Q: What surface does the nanobody cover on this target, a PD-(D/E)XK nuclease superfamily protein from Halanaerobium?

Target: MTEAEMVKICYDKFKVNNNYKNIIREVPFLSRSIDMVLVTHKNEIVSIEFKLKNWKQAIKQALDHKNGADRAYICMPEPPTGFNKLFIEELKERGIGLIEFNPADDAINFIIEAEKNDNRWFPNINSLKDIVNRIANKKIFAI

Starting nanobody: EVQLVESGGGLVQAGGSLRLSCVASGITFDLEFMAWYRQPPGNERDWVATIYGDQKMYADSVKGRFTVSRDNAKNTLYLQMNSLEPEDTATYYCWDMIHEIWGQGTLVTVSS

Here is the predicted structure of the unmutated complex.
């Protein structure tokens, strides 16, 4: 299973459960591309970074997301030995959430809830919320 | 339906240049939210560049060497790749953010 396959499966599951106003993949932000952004019905911007194994890189990317997202998550399959203890400690210390993906049945479980980020950097131009809103509006008119 | 077809890939020596094209067809509007990705052999797909409205965004690894552009009259997205390095070897894909479709890819091989 590739990261792209996991992203697609999760995307389809999030679309089916009507819990989100918008779901957008591959969102450009601060010289990065965010794998997935969820917009909640309360208008919170939730980012998700997907990784198969490299949790250190996932944390670095999720920290970048926190410059614009209200909540940041990492989605990973659980390793056979369980999630690394240092990884879990880093997530909790930094307020980053964890979504477990089960490749056997494609189940998605939120195991650590992300904290709301109050330290967002908001440039006057190209804030993540503005980027997401422009893309979402364009999709509506494309239909 | 929107379809994306990339072209312009090939074999080039390090330091050389290539221009990739991505032609959009079907019922389309302007190429406002488009991106280039690449997949190096045996690796996951990596983001390269995005056109976002009137703005352009680049991955750090390609800044200053690659330029994304579009020609709406031809429904074509371009990627100009200069100062190519062996690490740029990959299959390059275009992505339409609005219709959520990928092109088929075009292979770029950079030899030392």
């Amino acid at each position: 299973m590739t990261e792209a396959e996991m992203v697609k499966i999760c995307y389809d599951k999030f679309k089916v459960n009507n819990n989100y106003k918008n779901i957008i993949r591959e969102v450009p932000f601060l010289s990065r591309s965010i794998d997935m952004v969820l917009v909640t019905h309360k208008n919170e911007i939730v980012s998700i970074e997907f990784k198969l194994k490299n949790w250190k890189q996932a944390i670095k990317q999720a920290l970048d997301h926190k410059n614009g997202a209200d909540r940041a998550y990492i989605c990973m399959p659980e390793p056979p030995t369980g999630f690394n203890k240092l990884f879990i400690e880093e997530l909790k210390e930094r307020g980053i959430g964890l979504i477990e993906f089960n490749p056997a049945d494609d189940a998605i479980n939120f195991i650590i809830e992300a904290e709301k980020n109050d330290n967002r950097w908001f440039p006057n131009i190209n804030s993540l919320k503005d980027i997401v809103n422009r893309i979402a509006n364009k999709k509506i008119f494309a239909i | 339906e929107v379809q994306l077809v990339e072209s312009g890939g090939g074999l080039v020596q390090a330091g050389g240049s290539l221009r990739l094209s991505c032609v959009a067809s079907g019922i389309t509007f302007d190429l406002e939210f488009m991106a280039w990705y690449r997949q190096p052999p045996g690796n996951e797909r990596d983001w390269v560049a995005t056109i976002y409205g009137d703005q352009k965004m680049y991955a750090d690894s390609v800044k200053g060497r690659f330029t994304v552009s579009r020609d709406n009259a031809k429904n074509t997205l371009y990627l100009q790749m200069n100062s190519l390095e062996p690490e740029d070897t990959a299959t390059y894909y275009c992505w339409d953010m609005i219709h959520e479709i990928w092109g088929q890819g075009t292979l770029v091989t950079v030899s030392s």

A: The modelled site spans strands and a loop in the first half of the target, together with helices near both ends of its chain. All the structures and binding effects described here come from computer prediction, with no laboratory measurement behind them. Residues are numbered sequentially along each chain, without an antibody numbering scheme.

Q: Call the running best design the parent. Trial 1 gives the starting nanobody F33V in CDR1 and M97R in CDR3. What happens?

A: The pair is predicted to be harmful. Neither the start nor this variant has a reliable placement on the target, so contacts cannot explain the result. One mutation shrinks an aromatic side chain and the other adds a positive charge, but their effects cannot be separated. Both are dropped.

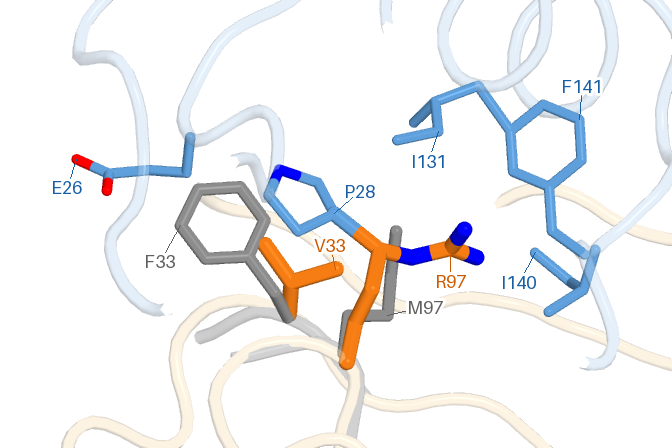
M97R and F33V near target E26, P28 and I131, with the old binder laid onto the new pose, old side chains in gray, new ones in orange and target residues in blue. The close-ups each come from a single predicted structure, whose polar contacts are dashed; the description keeps to bonds found in a majority of the models.

Q: What about F33W alone, in trial 2?

A: It makes a poorer predicted binder than the start. Tryptophan keeps the position aromatic while adding bulk, but the binding geometry is uncertain both before and after, so no particular contact can be blamed. The start remains the parent.

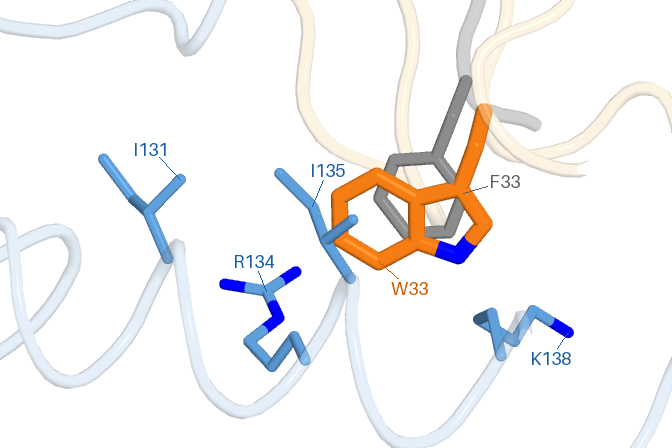
F33W with target I131, R134, I135 and K138.

Q: Trial 3 makes M97Y in CDR3. How does it fare?

A: It is predicted to be helpful, and the variant becomes the parent. With methionine there is no dependable picture of the complex. With tyrosine one emerges: binder Y97 hydrogen-bonds to the backbone of target E26 and rests against target E26, P28 and I135. The likely advantage is that its ring covers nonpolar surface between a strand and a helix, while its hydroxyl offers a directional bond that methionine lacks.

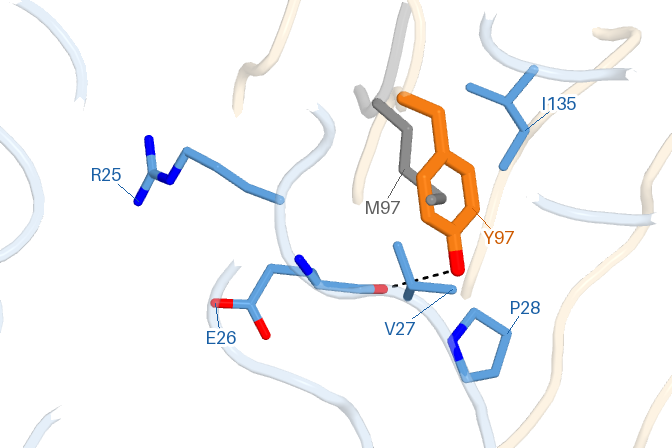
M97Y with target R25, E26, V27, P28 and I135.

Q: Trial 4 combines F33K with I98W in CDR3. What is the result?

A: The variant is a much poorer predicted binder and is discarded. In the parent, F33 lies against target helix residues R134, I135 and K138, while binder I98 meets target K138 and K139. The variant loses that well-defined arrangement. A lysine might be repelled by these positive neighbours, and a tryptophan might crowd them, so either mutation could be responsible.

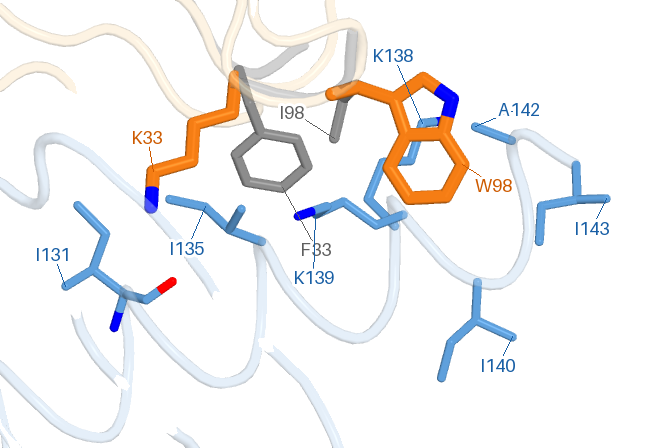
F33K and I98W laid onto the earlier design's pose, near target I135, K138 and K139.

Q: Trial 5 makes F33W with Y97 now in the binder. What does it do here?

A: It is predicted to be very harmful, so phenylalanine stays. The parent's ring fits against target I135 and the long side chains of target R134 and K138, whereas the tryptophan variant cannot be placed with confidence. This suggests that size and shape matter here as well as aromatic character.

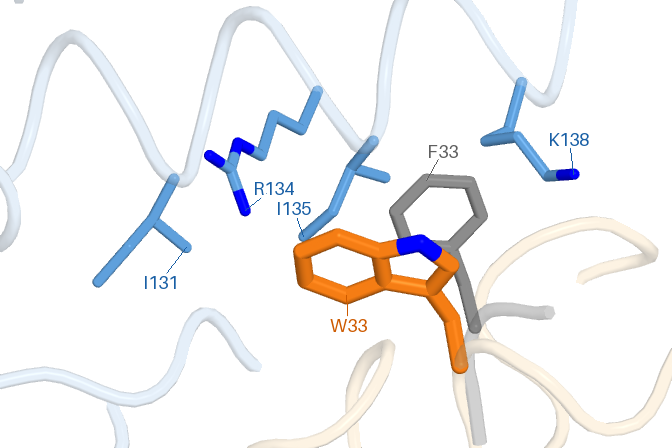
F33W beside target I131, R134, I135 and K138.

Q: Trial 6 moves to CDR2 with Q55R. How does that compare?

A: It gives a better predicted binder and is carried forward. Binder Q55 only grazes target R134, while the new arginine forms a salt bridge with target D130. It also brings its positive charge close to target R134, but the attraction to the aspartate appears to outweigh that repulsion.

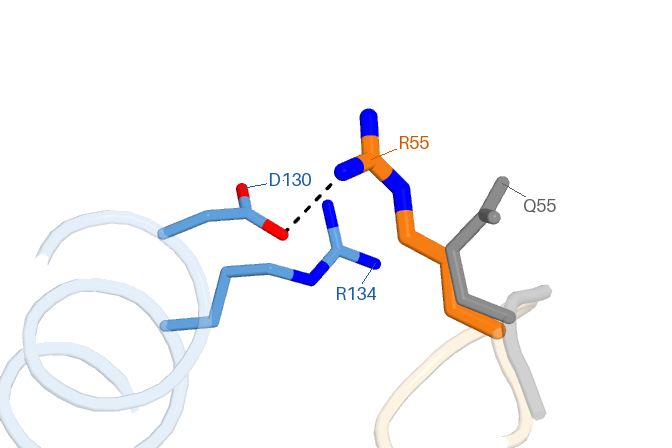
Q55R with target D130 and R134.

Q: And trial 7, F33W on the parent carrying both R55 and Y97?

A: Again it is a far poorer predicted binder, and the parent stands. Binder F33 still sits against target R134, I135 and K138, and enlarging it leaves the complex unresolved. The added salt bridge apparently cannot compensate for a poor fit at this position.

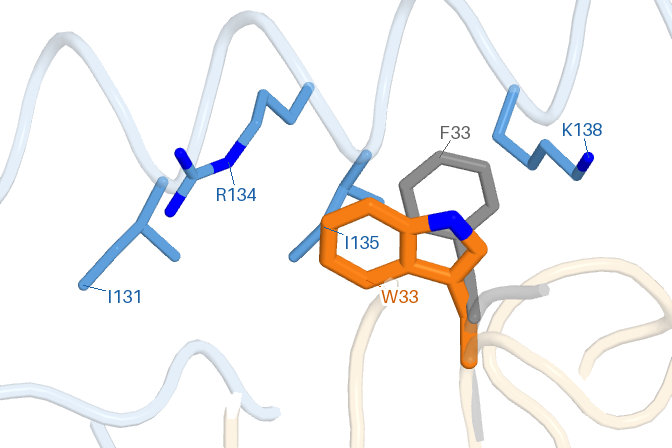
F33W and target residues I131, R134, I135 and K138.

Q: Trial 8 brings F29H in CDR1 together with K56L and M57L in CDR2. What comes of them?

A: Together they are predicted to be helpful, and all three enter the parent. Binder positions 29 and 56 make no consistent contact with the target before or after. At binder position 57, methionine touches target P28, while leucine touches both target P28 and I131. A branched side chain may fill that hydrophobic patch more snugly, but M57L is not isolated, and the other mutations could contribute indirectly.

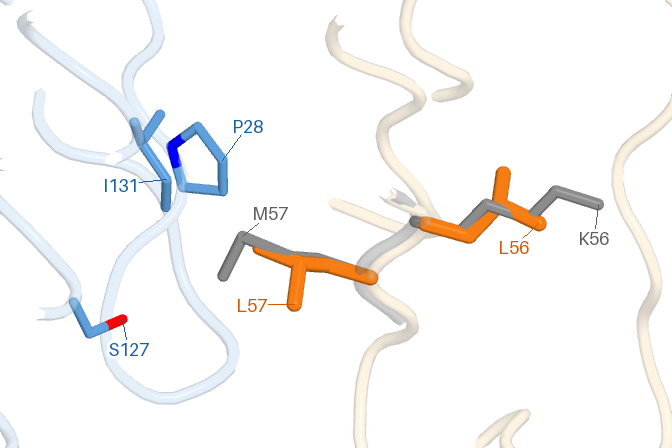
M57L and K56L with target P28, S127 and I131.

Q: What do E32Y in CDR1 and E100Q in CDR3 do in trial 9?

A: They are predicted to be strongly harmful, and neither is kept. In the parent, E32 makes a salt bridge with target K138. Binder E100 makes one with target K139, and also leans on and hydrogen-bonds to target Y11. The variant has no trustworthy binding geometry. Losing the negative charges opposite those lysines is a plausible cause, though each mutation's share is unknown.

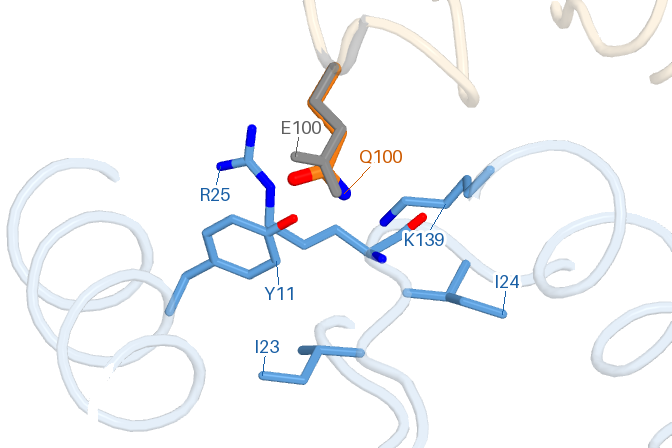
E100Q laid onto the earlier design's pose, near target Y11, R25 and K139.

Q: Trial 10 pairs W95Y and E100W, both in CDR3. How does that turn out?

A: This is a much poorer predicted binder, so the parent is unchanged. Binder W95 normally covers target strand residues R25 and E26, and binder E100 links target Y11 and K139. After the mutations, the nanobody's position is uncertain. Tyrosine may cover less of the strand, and tryptophan cannot replace a salt bridge. Either loss, or both, could matter.

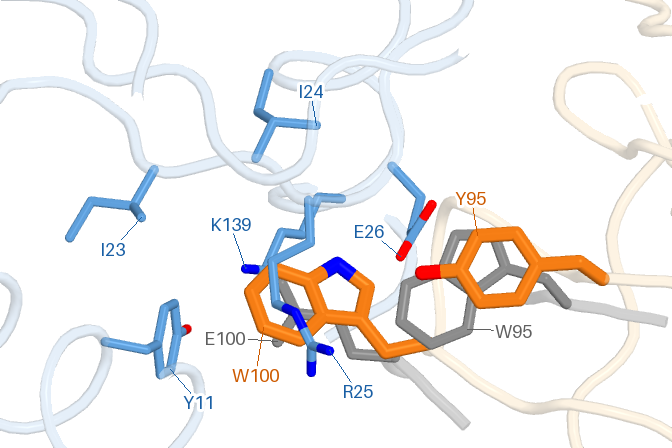
E100W and W95Y with target Y11, R25, E26 and K139.

Q: Trial 11 changes CDR2 with Y52K and D54A. What is the prediction?

A: The combination is predicted to be very harmful and is set aside. The parent's Y52 hydrogen-bonds to target D130 and lies across target D130, I131 and R134, while its D54 forms a salt bridge with that same arginine. No clear interface emerges for the variant. Removing a ring and an acid while adding a positive charge probably suits the surroundings of target R134 badly.

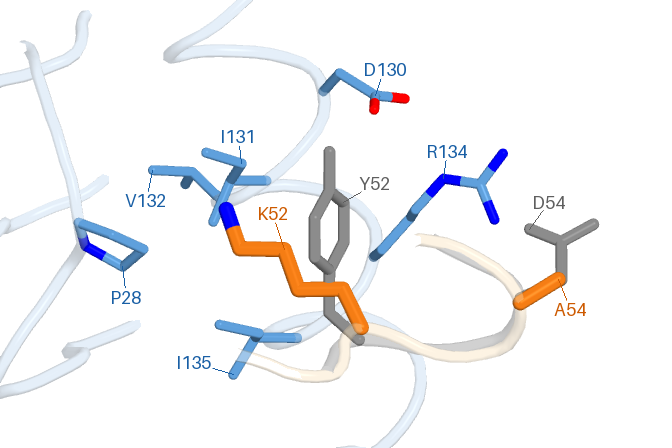
Y52K and D54A laid onto the earlier design's pose, near target D130, I131 and R134.

Q: How about A59H in CDR2, for trial 12?

A: It is predicted to be harmless, with about the same result as the parent, and is not adopted. Binder A59 hardly reaches target S31, whereas histidine rests against it and hydrogen-bonds to its backbone. Meanwhile, a backbone hydrogen bond between binder D60 and target S31 disappears. The gain and the loss may simply cancel.

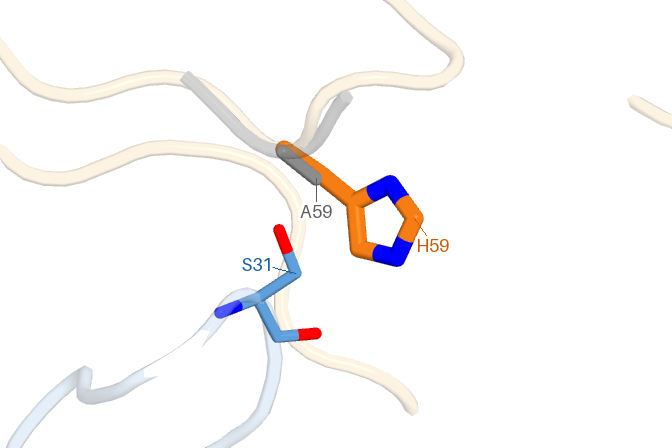
A59H with target S31.

Q: Trial 13 makes L57F and A59G in CDR2, plus E100R in CDR3. What follows?

A: A far poorer predicted binder results, and all three are dropped. In the parent, L57 contacts target P28 and I131, A59 brushes target S31, and E100 engages target Y11 and K139. The variant's contacts cannot be assigned reliably. Reversing the charge opposite target K139 is a natural suspect, but a bulkier phenylalanine or a more flexible glycine could also contribute.

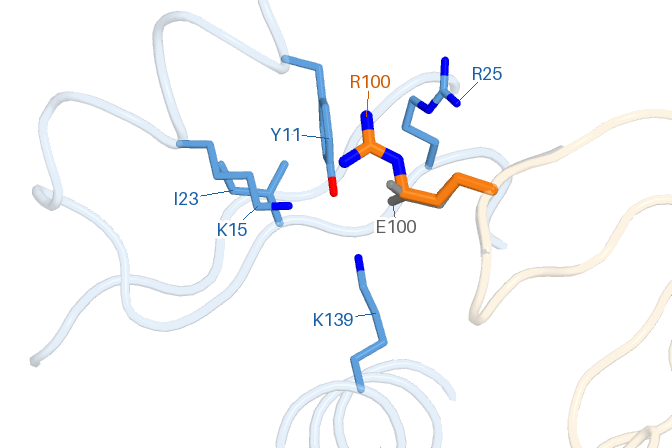
E100R laid onto the earlier design's pose, near target Y11, K15, R25 and K139.

Q: Trial 14 is Y52R by itself. What is its effect?

A: It is predicted to be severely harmful, so tyrosine stays. Binder Y52 contacts target D130, I131 and R134, but with arginine the nanobody finds no convincing placement. Arginine could in principle pair with target D130, yet here it probably covers target I131 less well and is repelled by target R134. The same reasoning fits the earlier variant containing Y52K.

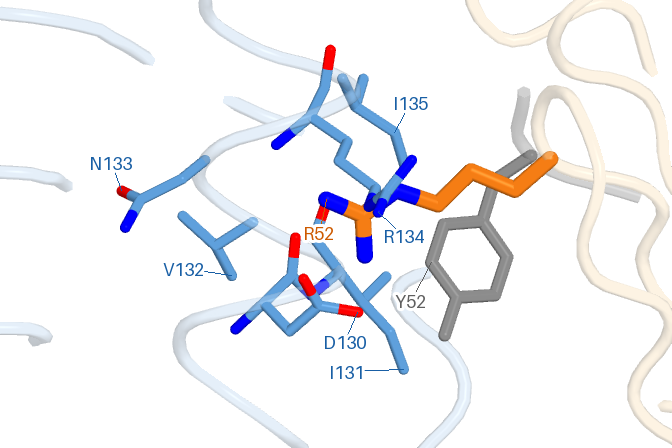
Y52R laid onto the earlier design's pose, near target D130, I131 and R134.

Q: Trial 15 combines E32D in CDR1 with A59H in CDR2. How does it do?

A: It is a better predicted binder, and both mutations are kept. Binder D32 preserves the glutamate's salt bridge with target K138. Binder H59 again contacts target S31 and bonds to its backbone, while binder D60 loses its backbone bond to that serine. Since A59H alone makes little difference to this parent, the gain seems to need E32D, by itself or together with the histidine. A shorter acid may hold the bridge with less flexibility, but the contacts do not settle this.

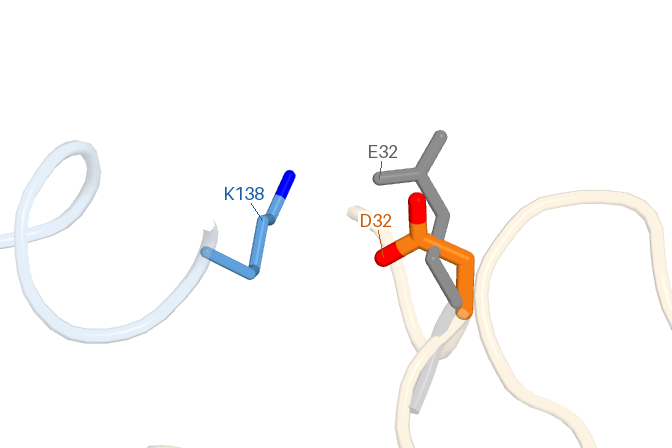
E32D with target K138.

Q: Which design is best overall?

A: The one from trial 15, carrying F29H, E32D, Q55R, K56L, M57L, A59H and M97Y. It is a far better predicted binder than the start, although confidence in its modelled interface is only moderate.

Final nanobody: EVQLVESGGGLVQAGGSLRLSCVASGITHDLDFMAWYRQPPGNERDWVATIYGDRLLYHDSVKGRFTVSRDNAKNTLYLQMNSLEPEDTATYYCWDYIHEIWGQGTLVTVSS

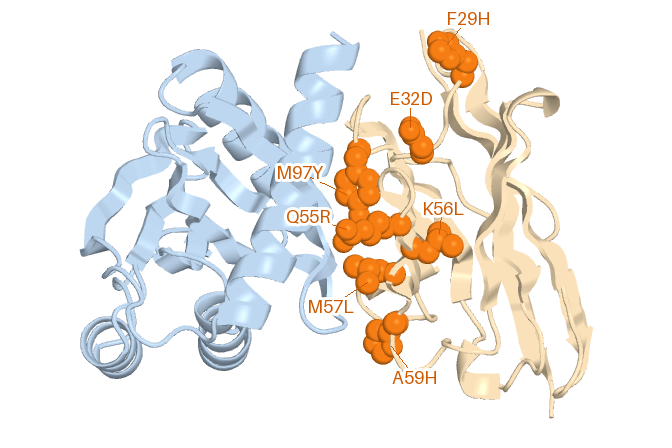
The whole final complex, with the target in pale blue, the binder in pale orange and side chains that differ from the start as orange spheres.

Q: So what does this target want from a binder?

A: The predictions favor a closely fitted aromatic and hydrophobic centre over target P28, I131 and I135. The clearest evidence supports tyrosine at binder position 97, reaching the backbone of target E26, with phenylalanine at 33 and tyrosine at 52. Binder L57 and W95 extend the packing, though they change only alongside other mutations. The framework's Y37, W47 and W102 also cover the target's strands, but remain untested.

Around that centre, the predictions favor matched charges: binder D32 opposite target K138, binder D54 opposite target R134, binder E100 opposite target K139, and binder R55 opposite target D130. Of these, only R55 is tested alone. They disfavor tryptophan at binder position 33 and arginine at 52, as well as the combinations that put valine or lysine at 33 or remove the acids facing the target's basic residues.